# A minibinder against a Clostridium recombinase domain

The surface covered by this binder combines a helix bearing aromatic side chains with neighbouring loops that offer more aromatic rings, acidic groups and exposed backbone. It belongs to a resolvase/invertase-type recombinase catalytic domain-containing protein from Clostridium.

Target sequence: MININGKISIYIRKENKLENLKTGYGRLQWLKYELEDNKETVNIFVDEYKKCSKMIELIKEIKEGSIDNLLIWSIDDIDKDYVAELANVITKYEIPIISFCESSSWINHVINESIKVA

Starting binder, 93 residues: KKKKKLTKKEKEILRTMATNALDMLEKGKKREPNPDNFMRMFKRFVSFADDFGDFDDFDLPFFGFSSSSLSPSEFDKRFEKFMKYVLKKIDAQ

Modelled complex:
Amino acid sequence: MININGKISIYIRKENKLENLKTGYGRLQWLKYELEDNKETVNIFVDEYKKCSKMIELIKEIKEGSIDNLLIWSIDDIDKDYVAELANVITKYEIPIISFCESSSWINHVINESIKVA
Amino acid sequence: KKKKKLTKKEKEILRTMATNALDMLEKGKKREPNPDNFMRMFKRFVSFADDFGDFDDFDLPFFGFSSSSLSPSEFDKRFEKFMKYVLKKIDAQ
Repeated sequence: MININGKISIYIRKENKLENLKTGYGRLQWLKYELEDNKETVNIFVDEYKKCSKMIELIKEIKEGSIDNLLIWSIDDIDKDYVAELANVITKYEIPIISFCESSSWINHVINESIKVA
Repeated sequence: KKKKKLTKKEKEILRTMATNALDMLEKGKKREPNPDNFMRMFKRFVSFADDFGDFDDFDLPFFGFSSSSLSPSEFDKRFEKFMKYVLKKIDAQ
């Protein structure tokens, strides 16, 4: 599925307090599976339900040049309060965003609409 | 060949897979879904579930291959039915 060059960061946020992202075919394990054939370093950012501390950390690391590609489960993992900031940062630093659930055209449309708000 | 019986761990795996697949289907109703990932999830789910006799009473005559002859909406409906059936079956145990 994903054939990309450069460092890859995964961002995912629990959808409820009890979600187990790491069991069997949990959402995080599905994302890792899509990268199974990728030889690049993978960094993983996991936020707890309704928390954004790892989103803040992700944005900081993008600004520091520490990642080259962003993989998410769904646009819904990104808190509404951070969508515009993330969209602006990934656009400025030319970080491709790939969604497991949404098509490339859909996710890029959402990103482009979000930078206009900023 | 004799089919396996579900362990507690395998029930948890199937519950997680079915839940994730249903979440992806729900998101796809109002968005443009990533079609390749969805098909891969379906194929893995069916391949995993096919090892167990617990699901033999579901009418699943064409594992994956019937999806190539179905319209996208008919495939999604059939896949959703199977996911919900599996969740109901493992919750009844």

The binder meets the target with helix 1, helix 2 and the loop between them. All structures and effects on binding described here are computed predictions, not laboratory measurements. Each variant is made from, and compared with, the best design so far, called the reference. Target residues are labelled as such; all other residues, and all substitutions, belong to the binder.

## The two helices and their connecting loop

Predicted affinity for the target after N20H is greatly reduced. In helix 1, N20 hydrogen-bonds to the backbone of target Y25 and rests against target W73. The variant cannot be placed reliably on the target, so its contacts are unknown, but a histidine ring may be too bulky for this space.

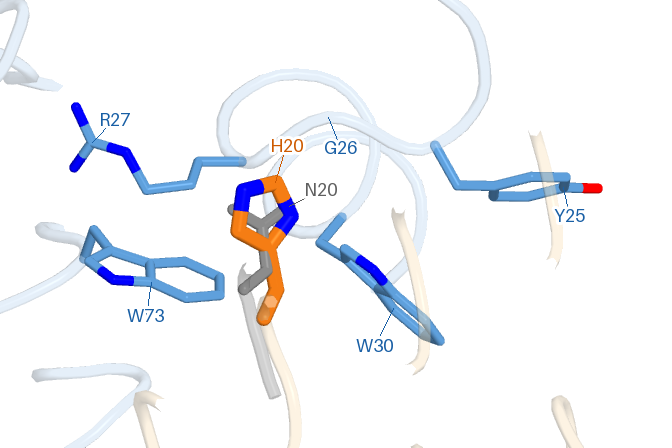
N20H beside target Y25, W30 and W73, with the old side chain in gray, the new one in orange and target residues in blue. Here and below, any dashes link polar atoms that lie close in one sampled model; some don't hold up in repeat predictions, and the text doesn't count them.

The modelled interaction between the target and the N37A variant benefits greatly. In helix 2, alanine gives up the asparagine's hydrogen bond to the backbone of target F100 but still lies against that residue. Loop residue N34 now bonds to that backbone and contacts target F100, suggesting that the smaller side chain lets the loop settle closer. This variant becomes the reference.

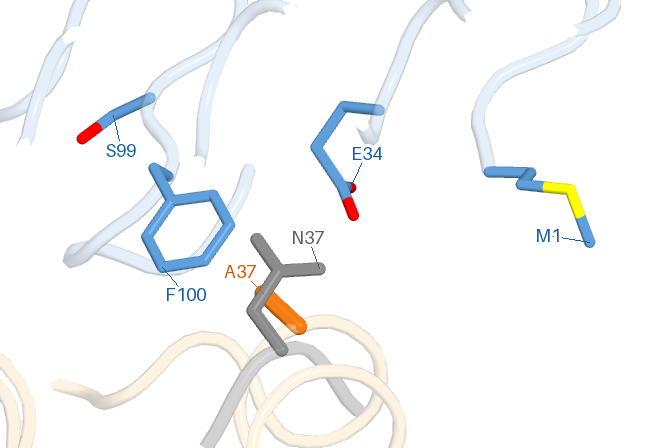
N37A with target M1, E34, S99 and F100.

If the binder undergoes E32K+R40D+R44Y, its complex with the target is expected to form far less readily. In the reference, loop residue E32 hydrogen-bonds to target S103, while R40 and R44 in helix 2 form salt bridges with target E34 and E36, respectively. No dependable bound arrangement emerges for the variant. Removing both arginines and adding a carboxylate beside an acidic patch is a likely cause, though the three effects cannot be separated.

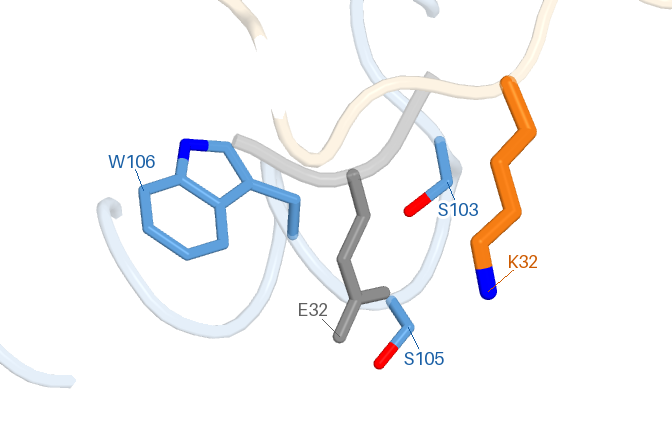
E32K near target S103, S105 and W106, with the variant laid onto the earlier design's pose.

The predicted interface after M24Q is much less stable. M24 in helix 1 nestles against target F100 and C101, whereas the variant's position on the target is uncertain. Glutamine has a similar length to methionine, but its amide is costly to withdraw from water and probably suits this nonpolar patch poorly.

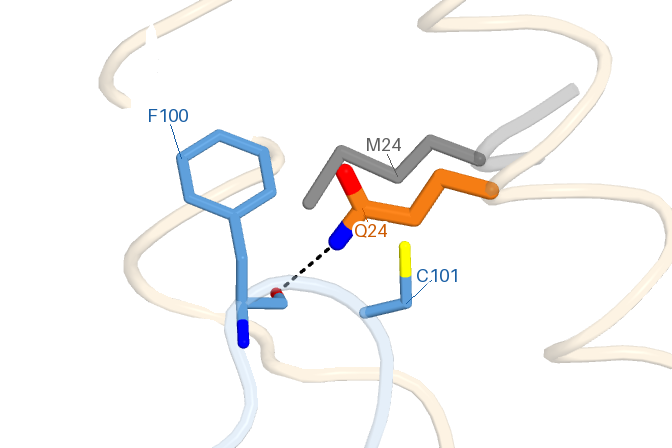
M24Q next to target F100 and C101.

Bearing T19N+S66E, the binder is predicted to bind more strongly. Neither position 19 in helix 1 nor loop position 66 keeps contact with the target, before or after. Elsewhere, T16 comes to rest on target Y25 while M17 and F48 leave it, a shift that does not clearly explain the gain. Both substitutions join N37A in the reference.

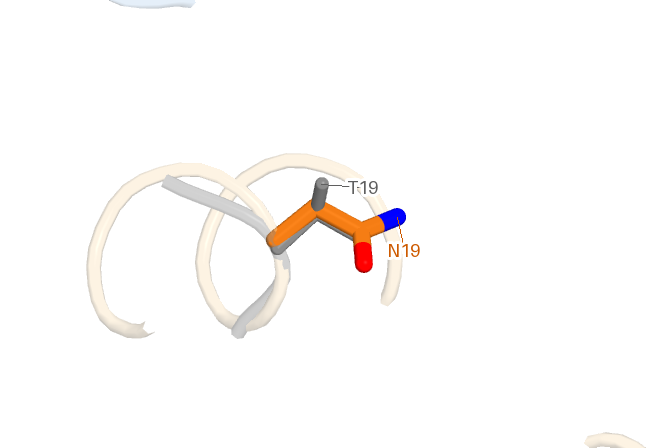
T19N, with no target residue near enough to draw.

## Around the target's tryptophans

With D23N in place, the target is predicted to be engaged about as well as by the reference. D23 in helix 1 hydrogen-bonds to target W73 but sits near the like charge of target E15. Asparagine removes that repulsion and bonds to both, while N20 loses its contact with target W73. The tidier local chemistry brings no clear advantage, and D23 stays.

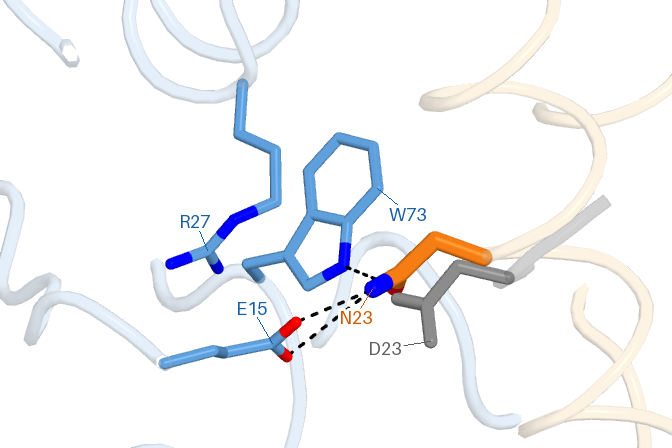
D23N with target E15, R27 and W73.

Computed affinity after D23N+F63L is reduced. N23 again bonds to target E15 and W73, and K27 shifts its packing from target D76 to target W73. Loop position 63 has no lasting target contact in either form. Since D23N alone is about neutral, F63L probably contributes to the loss, perhaps through the binder's own fold.

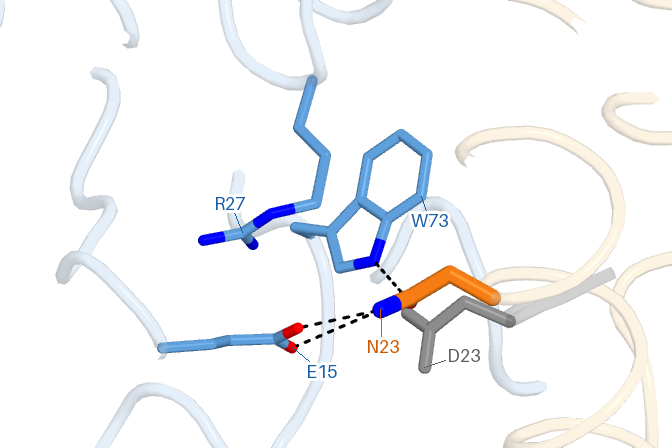
D23N in the D23N+F63L variant, beside target E15, R27 and W73.

When M24Q is made in the current reference, the modelled interaction suffers greatly. This time glutamine can be located: it stays against target F100 and C101 and adds a hydrogen bond to the backbone of the former, while T16 loses target Y25. The new bond apparently does not repay the cost of burying a polar group.

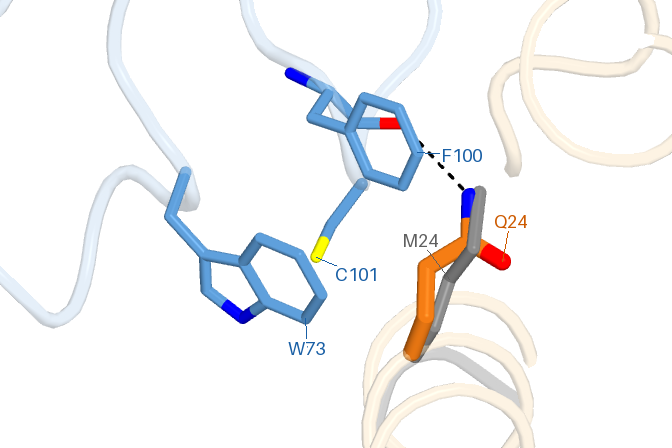
M24Q among target W73, F100 and C101.

If the binder undergoes F45V, the complex is predicted to form less readily. F45 in helix 2 only grazes target W30, and valine makes fuller contact with it. However, packing is lost between E32 and target S103 and between R40 and target E34. The large ring may help hold the binder in a shape that serves those other contacts.

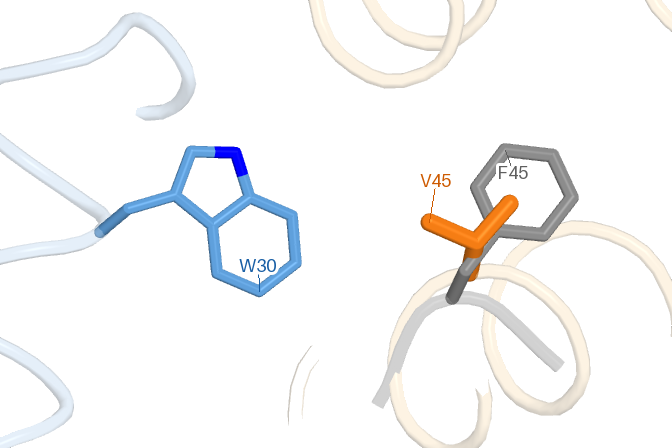
F45V beside target W30.

The modelled interface after T16E+N20V+M41S is more stable. In helix 1, E16 keeps the threonine's contact with target Y25 and reaches a hydrogen bond with target T23. V20 retains the asparagine's contacts with target W30 and W73 and adds target G26 and R27. In helix 2, S41 keeps target W30 but gives up the methionine's reach to target W73 and F100.

Nearby, M17 gains target Y25, A21 gains target W30 and M24 gains target W73, although the losses include the salt bridge from K27 to target D76. A compact nonpolar valine and a smaller residue at 41 may let helix 1 sit closer to the aromatic rings, but no single substitution can take the credit. All three enter the reference.

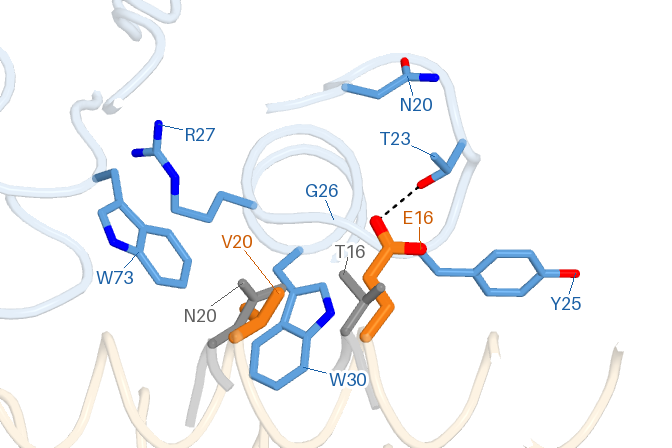
N20V and T16E with target T23, Y25, G26, R27, W30 and W73.

## The patch at target W73, F100 and C101

Bearing M24Q on this new background, the binder is expected to bind less strongly. Like methionine, glutamine touches target W73, F100 and C101. Yet A21 loses target W30, F38 loses target C101, and N34 loses its bond to the backbone of target F100. A polar side chain here seems to unsettle its neighbours.

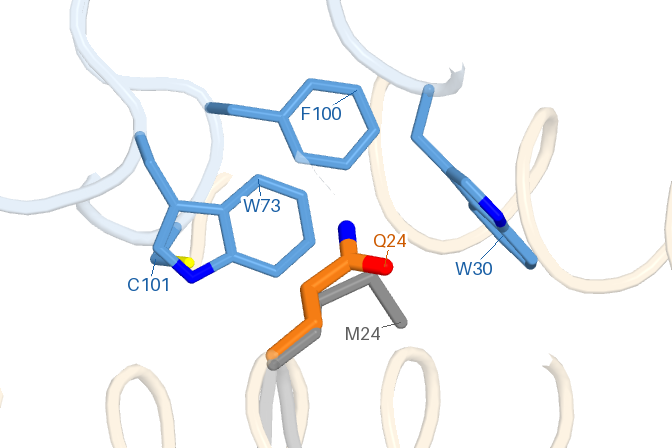
M24Q with target W30, W73, F100 and C101.

With M24Q+F38M+R78E in place, predicted engagement of the target roughly matches the reference. Q24 keeps the methionine's partners, M38 in helix 2 lacks the phenylalanine's contact with target C101, and position 78 in helix 3 stays out of the interface. F38M, R78E or both appear to offset the cost of glutamine, in a way the contacts do not reveal. The reference is unchanged.

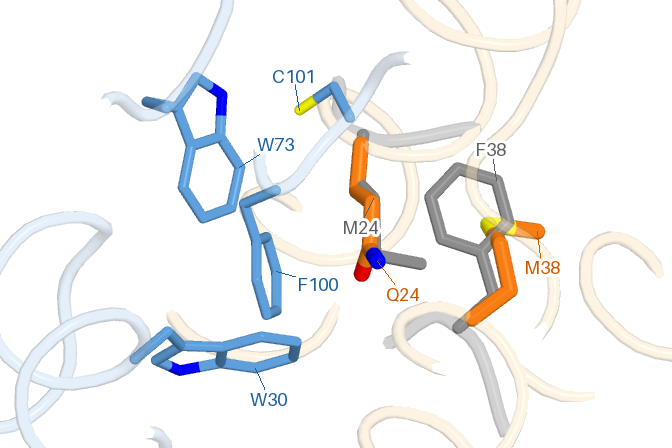
M24Q and F38M near target W30, W73, F100 and C101.

Predicted affinity after D23N+M24Q+F48K is sharply reduced. Position 23 loses its hydrogen bond to target W73, and Q24 bonds to that residue while leaving target F100. In helix 2, position 48 trades target Y25 for contact with target Y33 and a salt bridge to target E36. I13 and E16 also leave target Y25, so the binder seems to shift, at a cost the new salt bridge does not cover.

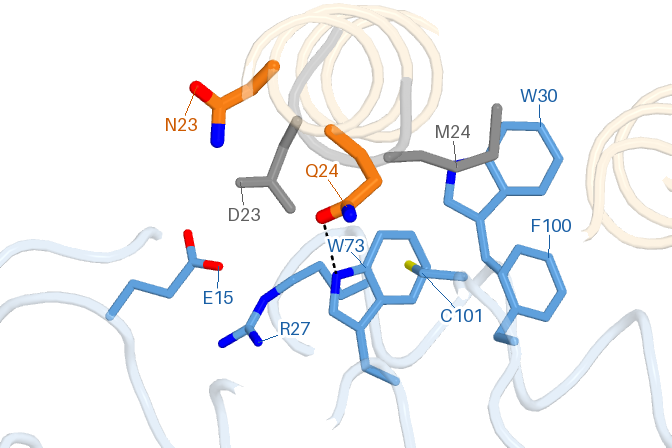
M24Q and D23N with target E15, W73, F100 and C101.

The computed interaction between the target and the D23N+M24Q variant suffers. N23 bonds to target E15 and W73, and K27 regains its salt bridge with target D76, but A21, N34 and F38 lose the same contacts as with M24Q alone. D23N thus fails to rescue the glutamine. The milder decline here suggests that F48K adds to the damage in the preceding variant.

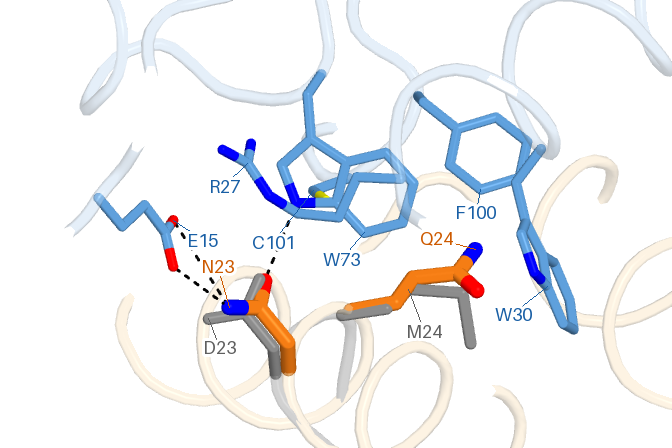
The D23N+M24Q pair beside target E15, R27, W30, W73, F100 and C101.

## The flanks of the aromatic surface and positions beyond it

If the binder undergoes M39K+F58L, the complex is expected to form about as readily. Neither position 39 in helix 2 nor loop position 58 holds a target contact before or after, which fits the neutral result. The pair is not carried forward.

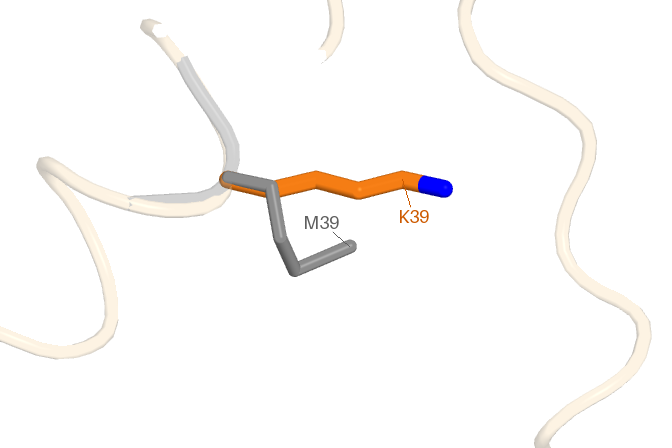
M39K, with no target residue within drawing distance.

The predicted interface after P35V+F45V+D54V is less stable. V45 again meets target W30, while position 35 in helix 2 and loop position 54 remain without regular target partners. R44 loses its salt bridge to target E34. The decline agrees with the earlier F45V result, although the other substitutions may share in it.

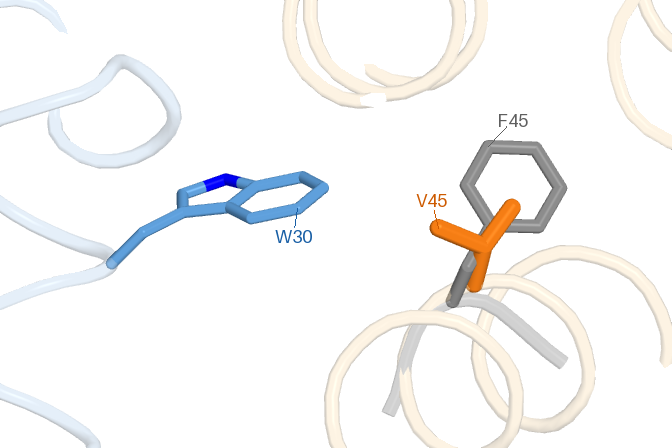
F45V in the P35V+F45V+D54V variant, next to target W30.

Bearing D23A+K27T+F48W, the binder is modelled as binding much less strongly. A23 cannot make the aspartate's hydrogen bond to target W73. T27 in helix 1 keeps only target C101, losing the lysine's salt bridge to target E15 and its contacts with target S74 and D76. W48 lies on target Y33 instead of target Y25. The short side chains probably leave the polar flank unserved, though their share of the loss is not isolated.

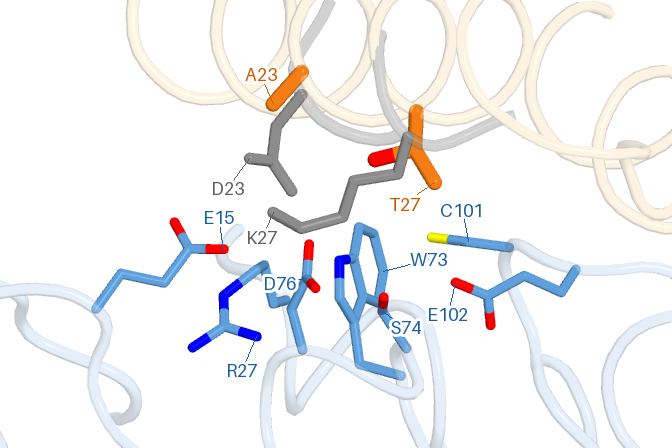
K27T and D23A with target E15, W73, S74, D76 and C101.

With E16D+A21S+A37I in place, the target is predicted to be engaged far worse than by the reference. The shorter D16 loses the hydrogen bond to target T23, and S21 only brushes target W30, where alanine rests against it. I37 adds target I2 and E34 to its contacts, but N34 loses its bond to the backbone of target F100. This is consistent with bulk at 37 displacing the loop, though any of the three substitutions may contribute.

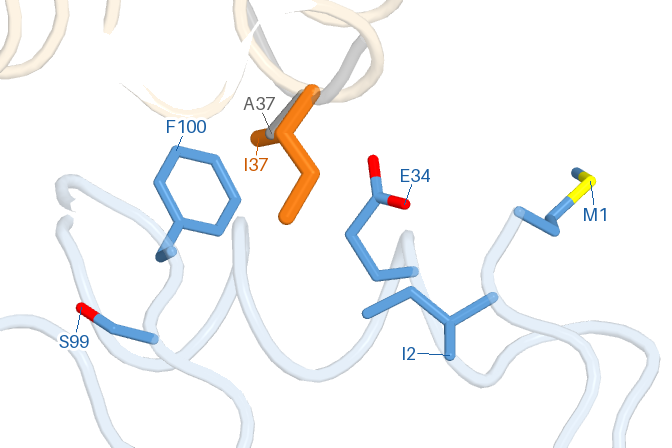
A37I among target M1, I2, E34, S99 and F100.

Computed affinity after P35V alone is reduced. Neither residue makes sustained contact with the target, yet R44 switches its salt bridge from target E34 to target E36. Proline often suits the start of a helix, and here it may steady helix 2 and the loop before it. P35 stays.

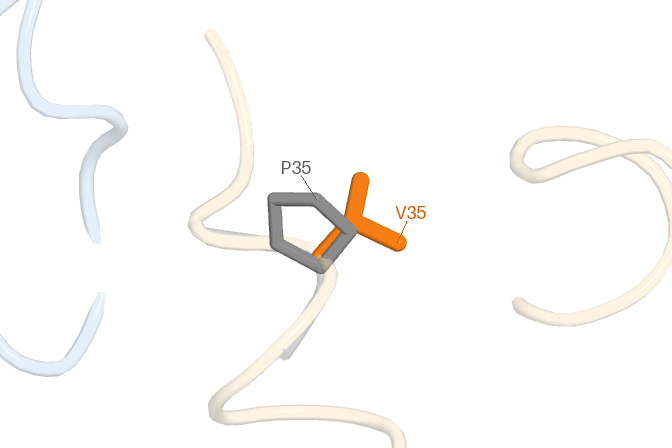
P35V, with no target residue close enough to show.

## The whole interface

The best design overall carries T16E+T19N+N20V+N37A+M41S+S66E. It is predicted to bind far better than the starting design, and its interface is modelled with confidence.

Final binder: KKKKKLTKKEKEILREMANVALDMLEKGKKREPNPDAFMRSFKRFVSFADDFGDFDDFDLPFFGFESSSLSPSEFDKRFEKFMKYVLKKIDAQ

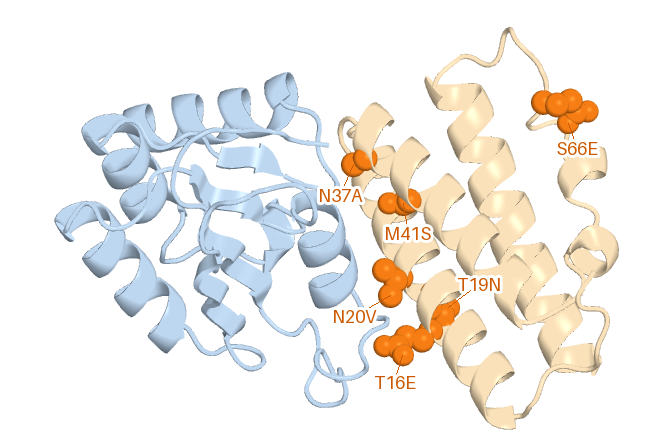
The final complex, with the target in pale blue, the binder in pale orange and side chains that differ from the start as orange spheres.

The predictions favor a nonpolar face on helix 1, where I13, M17, V20, A21 and M24 cover target Y25, W30, W73, F100 and C101. They favor a small residue at 37, the only gain traced to a single substitution, probably because it lets N34 bond to the target's backbone. Glutamate at 16, valine at 20 and serine at 41 are supported as a set, as is T19N+S66E outside the contact surface.

Around this centre, the favored design offers long basic side chains to the target's acids: K27 to target E15, K30 and R31 to target D76, R31 also to target E102, and R40 and R44 to target E34. E32 hydrogen-bonds to target S103, and either aspartate or asparagine at 23 can bond to target W73.

The predictions disfavor histidine at 20, glutamine at 24 without compensating changes, and valine in place of P35 or F45, even though those two residues hardly meet the target. They also disfavor the combinations that remove basic residues at 27, 40 and 44, enlarge 37 while shortening 16, or draw position 48 away from target Y25. An added hydrogen bond or salt bridge is not enough to improve predicted binding, and is best judged together with what happens to the packing around it.